The starting design is an antibody Fv modelled against a mostly helical patch on a putative chromosome region maintenance protein from Ecdysozoa.

Target, possibly a single domain: MADQATKLLDFSEKLDINLLDNIVTCMYSGSGEQQKLAQEILTHLKEHPEAWTRVDTILEYSNNLQTKYFALQILEQVIKTRWKVLPRNQCDDKRFFNKKYIVA

Starting Fv: VH: QVQLVQSGSEVKKPGASVTVSCKASGYISPYAVIHWVRQAPGQGLEWIGWIILSIDWPNYGQKFEDRVSMTRETSISTAYMELRSLRSDDTAVYYCLTIRHREDGISVYWGQGTLVTVSS VL: DIQMTQSPSTLSASVGDRVTITCRASQTVNDYLAWYQQKPGKAPNILIYKTSNRANGVPARFSGGGSGTEFTLTISGLQPDDFATYYCQQSFDVRTTFGQGTKVEIK

This is the structural model for those sequences.
């Protein structure tokens, strides 16, 4: 399990959506050491500098609601960070979102 | 391909400690899991623990929790295993290994093994 | 820790035989079950991962099966190179464990 789960952290590899769904399910519905492993992996994934590049793929291809919420947490974190550095002027939310969301 | 190269054989007295190193030559993911396994003479394989090369989060077998420490130096792609309070039944060949997962395949790379002899 | 028990401990067979080794887990390991081959003085080599998938370069005469708590390794048409010790390993739990081994000897 650990050897496969750490593949999620390797951004030089293609994202394995089924693996991600399994690890997310383990975090929410698991117990014991497996849940701790899932939590650790997903925390590192969410905090990865390139995590935002995975959001589109997760939202399009995952059939797991919890996994989609995880992807939205990544996106929310990126938006909140960028929002703090923006001027107080109003921003076009659609254009701002599309720039952040589409960049790959 | 990755090659795992371990430190040399050691002879120790009971109560001492030993540290075995495992260096990856060639490409290895910074998220690779390094497992440590031992084999006493004429006996089977015994898993000791694992650590992720770039993440300081080791996981130990119950038998070893009180006596083992696993660390790493990611910049030189090296993992370390220290076993403390050595006893004669710790005499074994110690292996590191890593598992490379691909979409349609798996490869397991073993180090050459390090003989640790504990004798009074 | 999840205990892995192999049977038999030793197996005598002839070239060309079909042999089956069994591995039993003390609790479910789903399909996270691997098989290794080890020859004297050498590190083990992986044969089978995730119950039934052959690792790269492993001959087709090796096959794995089972699920949950009961698993098998089958060698169809035993070759001289196959006389070795075989280990199962579960990697379902964070704390992985090996079976005690099965030695396949020439009859």
């Amino acid at each position: 399990m650990a050897d496969q789960a750490t593949k999620l952290l390797d951004f030089s590899e293609k994202l394995d959506i089924n693996l991600l769904d399994n690890i997310v399910t383990c975090m929410y519905s698991g117990s014991g050491e497996q849940q701790k492993l899932a939590q650790e992996i997903l925390t590192h994934l969410k905090e990865h500098p390139e995590a935002w590049t995975r959001v589109d793929t997760i939202l399009e291809y995952s059939n797991n609601l919890q996994t989609k919420y995880f992807a939205l947490q990544i996106l929310e974190q990126v938006i909140k960070t960028r929002w703090k550095v923006l001027p107080r002027n109003q921003c076009d939310d659609k254009r701002f979102f599309n720039k952040k969301y589409i960049v790959a | 391909q990755v090659q795992l190269v371990q430190s040399g054989s050691e002879v120790k007295k009971p109560g001492a400690s030993v540290t075995v190193s495992c260096k990856a030559s060639g490409y290895i993911s910074p998220y690779a899991v390094i497992h440590w396994v031992r084999q006493a003479p004429g006996q089977g394989l015994e898993w000791i623990g694992w650590i992720i090369l770039s993440i300081d989060w080791p996981n130990y077998g119950q038998k070893f929790e009180d006596r083992v420490s696993m660390t790493r130096e990611t910049s030189i792609s090296t993992a370390y295993m220290e076993l403390r309070s050595l006893r004669s039944d710790d005499t074994a060949v110690y292996y590191c290994l890593t598992i490379r997962h691909r979409e349609d395949g798996i490869s397991v790379y073993w180090g050459q093994g390090t003989l640790v002899t504990v004798s009074s | 820790d999840i205990q892995m028990t192999q049977s038999p401990s030793t197996l005598s067979a002839s070239v060309g035989d079909r042999v089956t080794i069994t591995c039993r887990a003390s609790q479910t390991v789903n399909d996270y079950l691997a098989w290794y081959q080890q020859k004297p003085g050498k590190a083990p080599n992986i044969l089978i991962y995730k119950t039934s998938n052959r690792a790269n370069g492993v001959p087709a005469r090796f096959s794995g099966g089972g699920s949950g708590t009961e698993f098998t390794l089958t060698i169809s048409g035993l070759q001289p190179d196959d006389f070795a010790t075989y280990y199962c390993q579960q990697s379902f739990d964070v704390r992985t464990t090996f079976g005690q081994g099965t030695k396949v000897e020439i009859k």

H: and L: mark heavy- and light-chain residues, unprefixed residues belong to the target, and numbering is sequential along each chain. The heavy chain surrounds D3, with H:H35 making a hydrogen bond to it, while CDR-H2 lies along the helix bearing L37, E40 and H44. CDR-L3 meets M1, E33, Q34 and L37. All structures and binding effects here are computed predictions, not measurements.

The first mutant is L:F92→T, at a phenylalanine that rests on Q34 and hydrogen-bonds to it through the backbone. Predicted binding is weaker, and the Fv cannot be placed reliably. Threonine could still offer the backbone bond, so the loss may involve ring packing or loop shape.

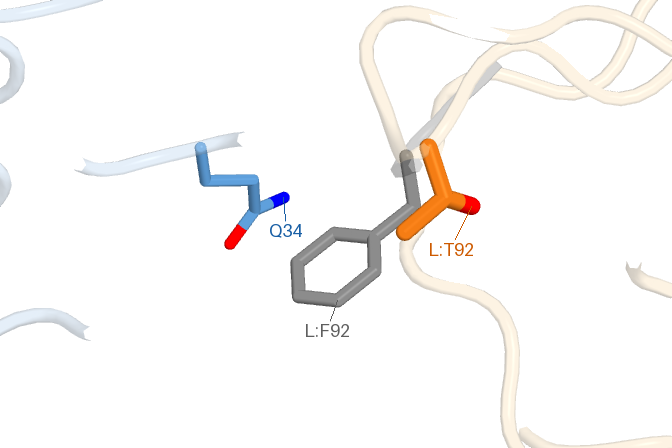
L:F92→T beside Q34, with the old side chain gray, the new one orange and target residues blue. Dashes in these pictures mark polar contacts in a single prediction; the discussion ignores those that don't recur across predictions.

H:I55→V trims a carbon from the CDR-H2 residue that touches H44. This is expected to hurt. No dependable pose emerges, though valine may simply be too short to reach the helix.

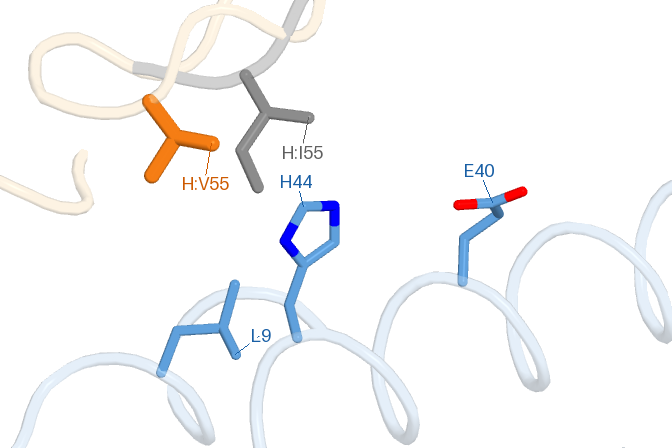
H:I55→V with target residues L9, E40 and H44.

The next mutant combines H:Y31→Q, H:H35→N, H:W50→L and H:I55→L. H:Y31 lies against L9 and D10 and makes a backbone hydrogen bond to T6, H:H35 bonds to D3, H:W50 covers A2 and L37, and H:I55 meets H44. Predicted affinity decreases, and the binding mode becomes uncertain. Removing three rings plausibly costs packing, but no single mutation can be blamed.

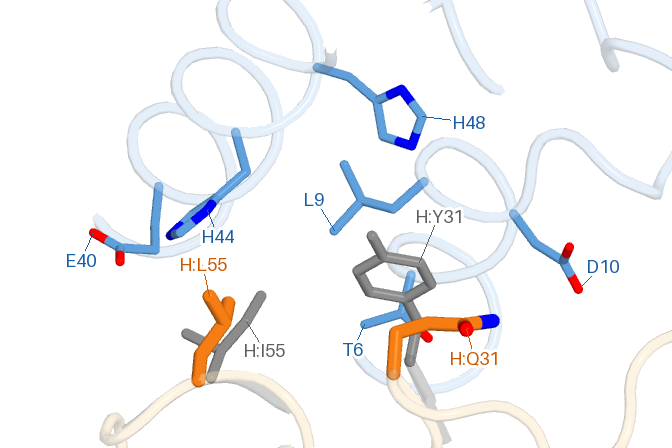
H:Y31→Q and H:I55→L, overlaid on the earlier pose, near T6, L9, D10, E40 and H44.

L:V94→M lengthens a CDR-L3 side chain that sits against E33 and L37. The mutant is predicted to bind more weakly. Its contacts are unresolved, but flexible methionine may fit less neatly than compact valine.

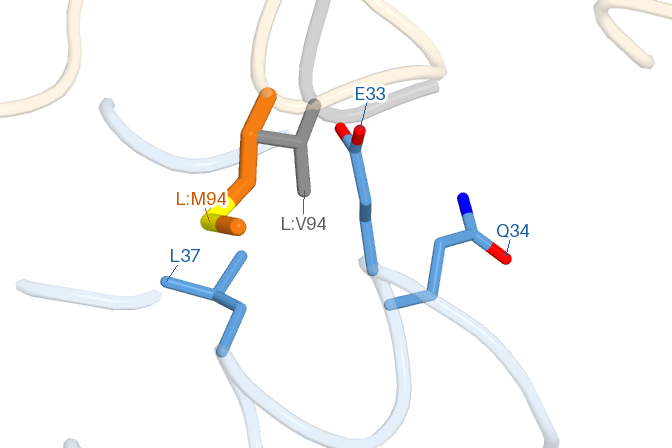
L:V94→M near E33, Q34 and L37.

H:S29→G and H:I52→L change a serine that grazes D10 and an isoleucine resting on T6. Together they are expected to hurt, so the starting Fv remains the working design. Without a trustworthy pose, a looser CDR-H1 and a poorer fit at T6 are only guesses.

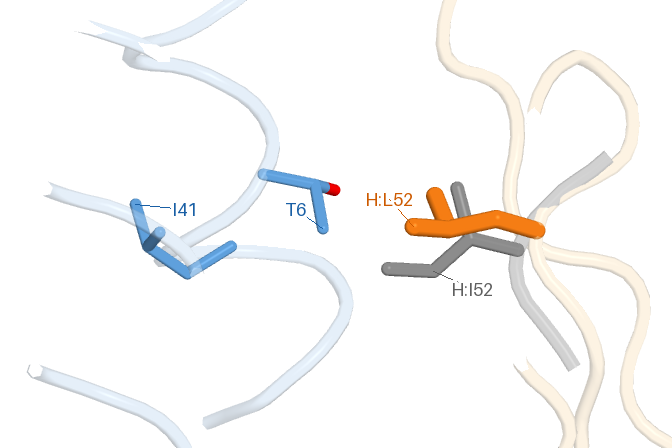
H:I52→L with T6 and I41.

In CDR-H3, H:H101→W replaces a histidine touching D3, Q4 and K7, and H:E103→G removes a glutamate with no stable contact. Predicted binding is stronger, and this becomes the working design. Tryptophan lies against D3 and Q4, glycine brushes K7, and H:V33 picks up A2. A broader ring, less negative charge near an acidic patch or a more pliable loop could each contribute.

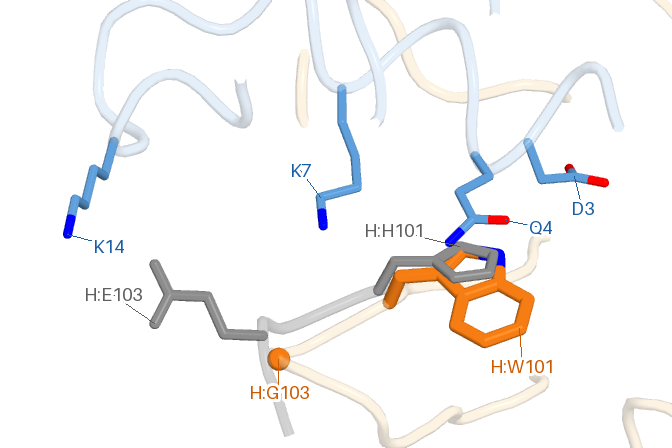
H:H101→W and H:E103→G among D3, Q4, K7 and K14.

H:H35→N, H:W101→D, L:F92→N and L:R95→K come together. The old residues respectively bond to D3, cover D3 and Q4, engage Q34 and skim E33. Predicted affinity decreases sharply, with no reliable placement of the Fv. An aspartate next to D3 is a reasonable suspect because like charges repel, although its effect is not isolated.

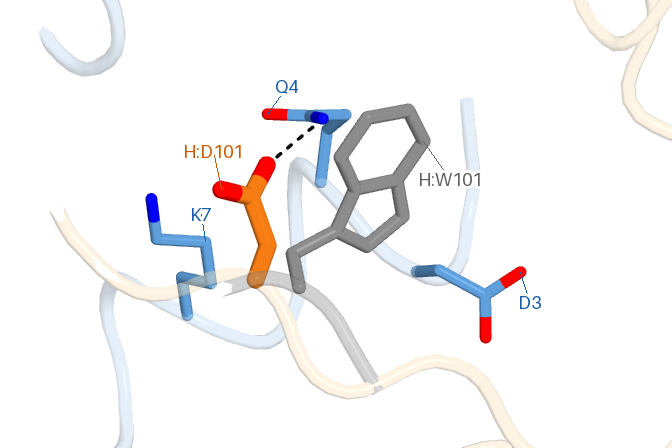
H:W101→D beside D3, Q4 and K7.

H:I106→L alters a CDR-H3 residue with no lasting target contact. Predicted binding is essentially unchanged, and the mutation is not kept. Leucine also stays clear of the target, and a new hydrogen bond from H:W101 to the D3 backbone brings no evident benefit.

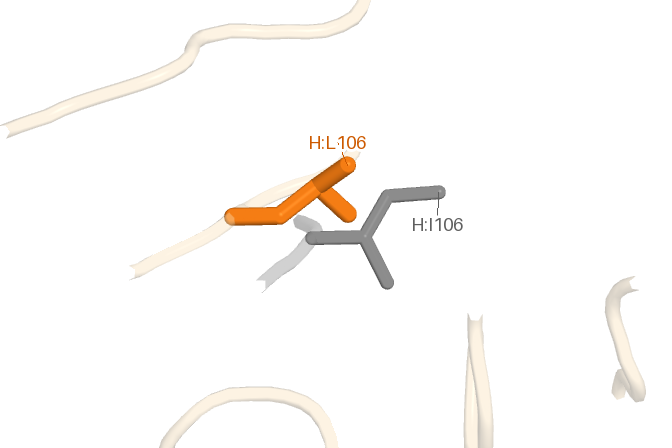
H:I106→L, with no target residue near enough to draw.

H:Y27→F takes the hydroxyl off a tyrosine that only just reaches D10. Predicted affinity holds steady, and tyrosine stays. The faint contact disappears, suggesting it contributes little.

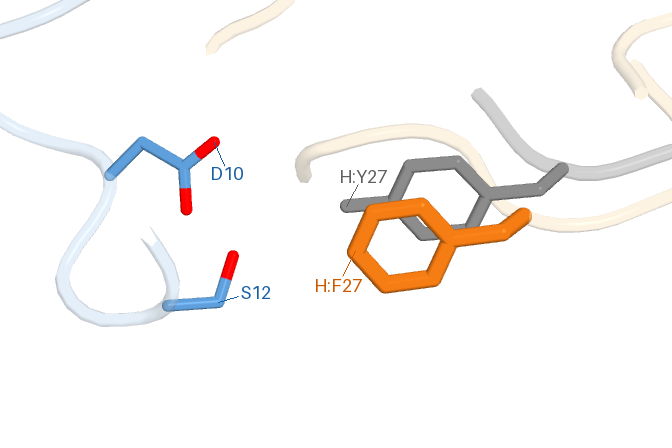
H:Y27→F near D10 and S12.

H:V33→I enlarges a residue nestled against A2, D3 and T6. The mutant is predicted to bind about as well and is not carried forward. Isoleucine touches the same residues, so the extra carbon seems tolerated without adding anything.

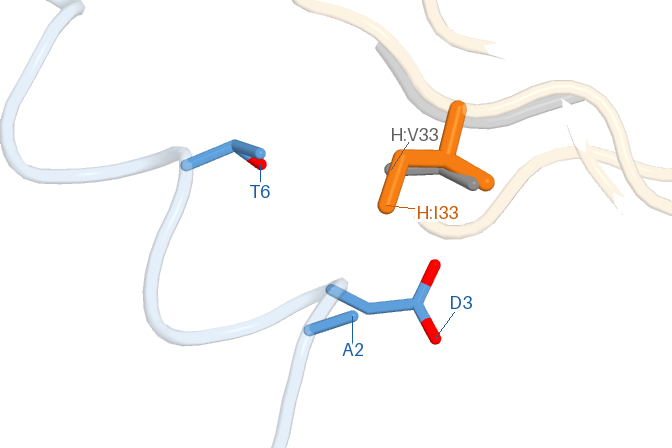
H:V33→I with A2, D3 and T6.

H:W57→S removes a large CDR-H2 ring lying on L37 and E40. Predicted binding is much stronger, making this the working design. Serine only brushes K36 and E40, but contacts shift elsewhere. The H:G103 backbone bonds to E13, L:Y32 meets Q4, L:V94 trades L37 for Q34, and L:F92 lets go of Q34. The likely reading is that tryptophan's bulk keeps the Fv from settling into a better position, so a residue can make contacts and still be a liability.

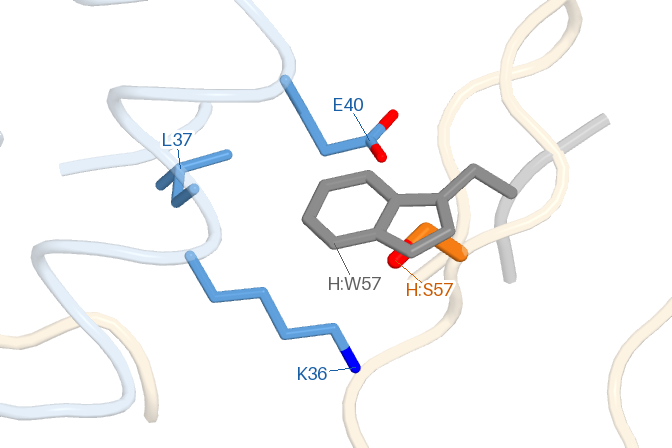
H:W57→S facing K36, L37 and E40.

H:S57→K and L:D93→I replace that serine, lightly touching K36 and E40, and an aspartate at the fringe of M1 and Q34. The pair is expected to hurt badly. Lysine lies against E40 and isoleucine against Q34. H:I55 gains E40, L:Y32 gains M1 and L:S91 makes a backbone bond with A2, while H:V33 loses A2. These contacts do not explain so large a drop, though renewed bulk at H:57 may contribute.

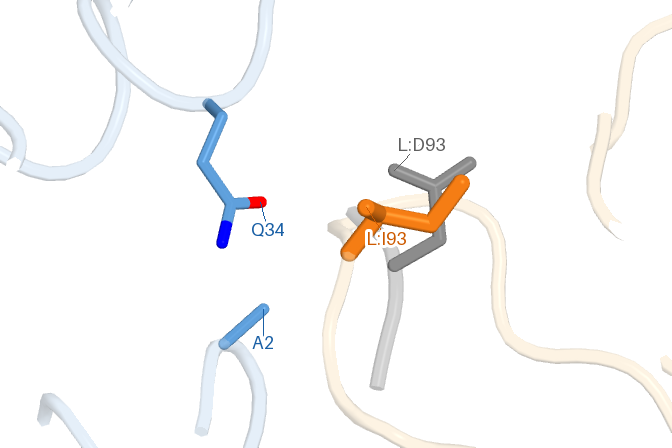
L:D93→I near A2 and Q34.

H:P58→T changes a proline with no steady contact, and H:I99→T an isoleucine pressed against D3. Predicted affinity increases, and both join the working design. H:T58 stays off the target and H:T99 only grazes D3. H:W101 swaps its packing on D3 and Q4 for a hydrogen bond to the D3 backbone, and L:F92 gains a backbone bond with M1. The charged D3 may prefer a smaller, polar neighbour, or losing proline may relax CDR-H2.

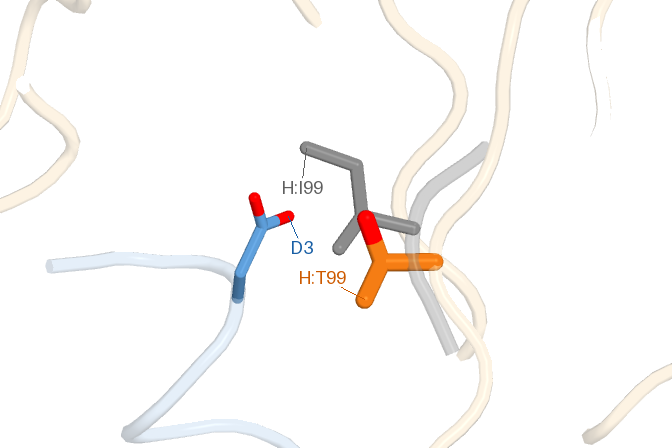
H:I99→T beside D3.

H:S54→K, H:D56→N and L:A55→Q, all at positions without stable contacts, accompany L:R95→K, whose arginine by now forms a salt bridge with E33. This mutant is predicted to bind more tightly, and all four are kept. L:K95 preserves the bridge, H:K54 skims H44 and H:Y31 gains packing on H44, while H:W101 loses its bond to D3. Added positive charge may suit this acidic surface, but the credit cannot be divided.

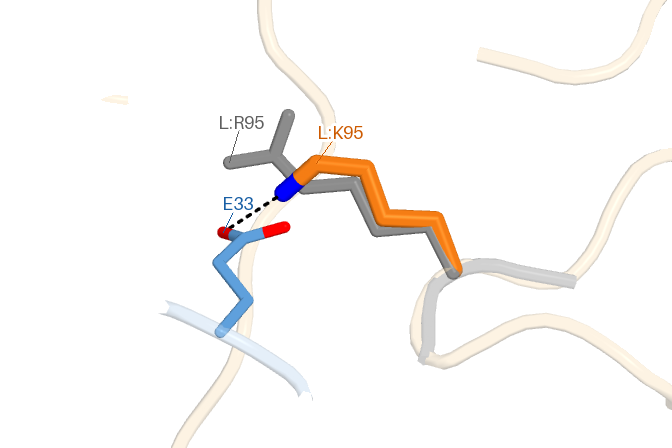
L:R95→K with E33.

H:Y31→F and H:S57→E alter the tyrosine on L9 and H44 and the serine, which now hydrogen-bonds to E40. Predicted binding is weaker. Phenylalanine keeps the same partners, while glutamate forms a salt bridge with K36 but sits close to E40. Repulsion there may outweigh the bridge, though the missing tyrosine hydroxyl could matter too.

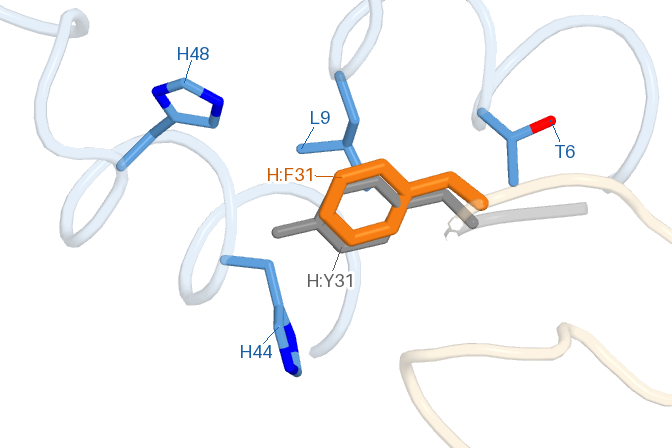
H:Y31→F among T6, L9, H44 and H48.

H:V33→Y and L:F92→R replace a valine touching A2 and T6 and a phenylalanine whose backbone pairs with that of M1. Predicted affinity decreases. Tyrosine bonds to the A2 backbone and contacts D3 and T6, while the arginine backbone bonds to Q34. New polar links join H:Y31 to T6, H:R100 to D10 and H:W101 to D3. However, H:H35 loses its bond to D3, H:W50 loses A2 and H:Y31 loses H44. The larger residue at H:33 may displace contacts worth more than those gained.

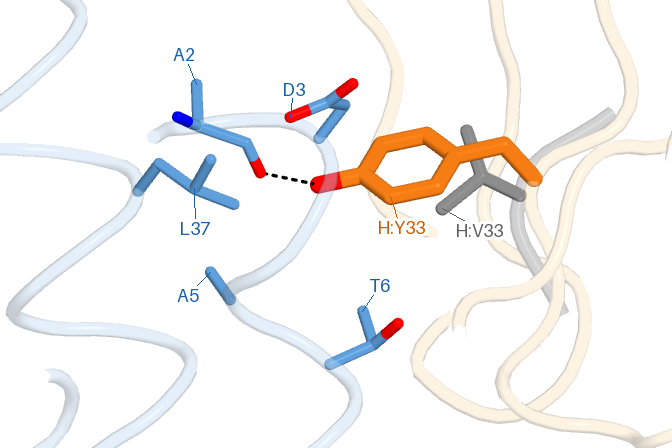
H:V33→Y with A2, D3, A5, T6 and L37.

H:W101→Y exchanges the aromatic residue that now rests on K7. Predicted binding is about level, so tryptophan stays. Tyrosine touches both D3 and K7, suggesting that either ring can serve here.

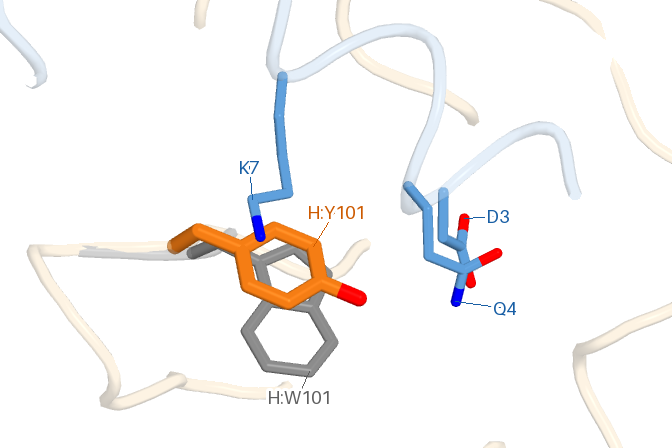
H:W101→Y near D3, Q4 and K7.

The best design overall carries H:S54→K, H:D56→N, H:W57→S, H:P58→T, H:I99→T, H:H101→W, H:E103→G, L:A55→Q and L:R95→K. Its predicted binding is far stronger than that of the starting Fv, and its interface is modelled with confidence.

Final Fv: VH: QVQLVQSGSEVKKPGASVTVSCKASGYISPYAVIHWVRQAPGQGLEWIGWIILKINSTNYGQKFEDRVSMTRETSISTAYMELRSLRSDDTAVYYCLTTRWRGDGISVYWGQGTLVTVSS VL: DIQMTQSPSTLSASVGDRVTITCRASQTVNDYLAWYQQKPGKAPNILIYKTSNRQNGVPARFSGGGSGTEFTLTISGLQPDDFATYYCQQSFDVKTTFGQGTKVEIK

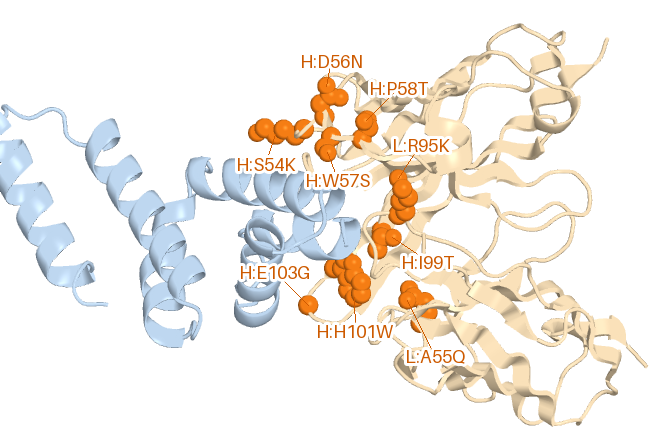
The final complex, with the target pale blue, the Fv pale orange and side chains that differ from the start as orange spheres.

For this target, the predictions favor a close fit around the N-terminal residues. The backbone of L:S91 to L:D93 hydrogen-bonds with M1, H:H35 bonds to D3, and a compact hydrophobic residue at H:33, valine or isoleucine, covers A2 and T6. H:Y31, H:W50, H:I52, H:I55 and L:V94 supply the surrounding packing. These and L:F92 are best retained, since every mutant changing them has weaker predicted binding, though often with other mutations present.

In CDR-H3, the models favor tryptophan or tyrosine at H:101 against K7, alongside threonine at H:99 and glycine at H:103, neither of which is tested alone. Along the helix from E33 to H44, they favor a positive residue at L:95 facing E33 and, most clearly, a small polar serine at H:57 facing E40. They argue against bulky or charged residues at H:57 and, more tentatively, against a large ring at H:33 or an acidic side chain beside D3.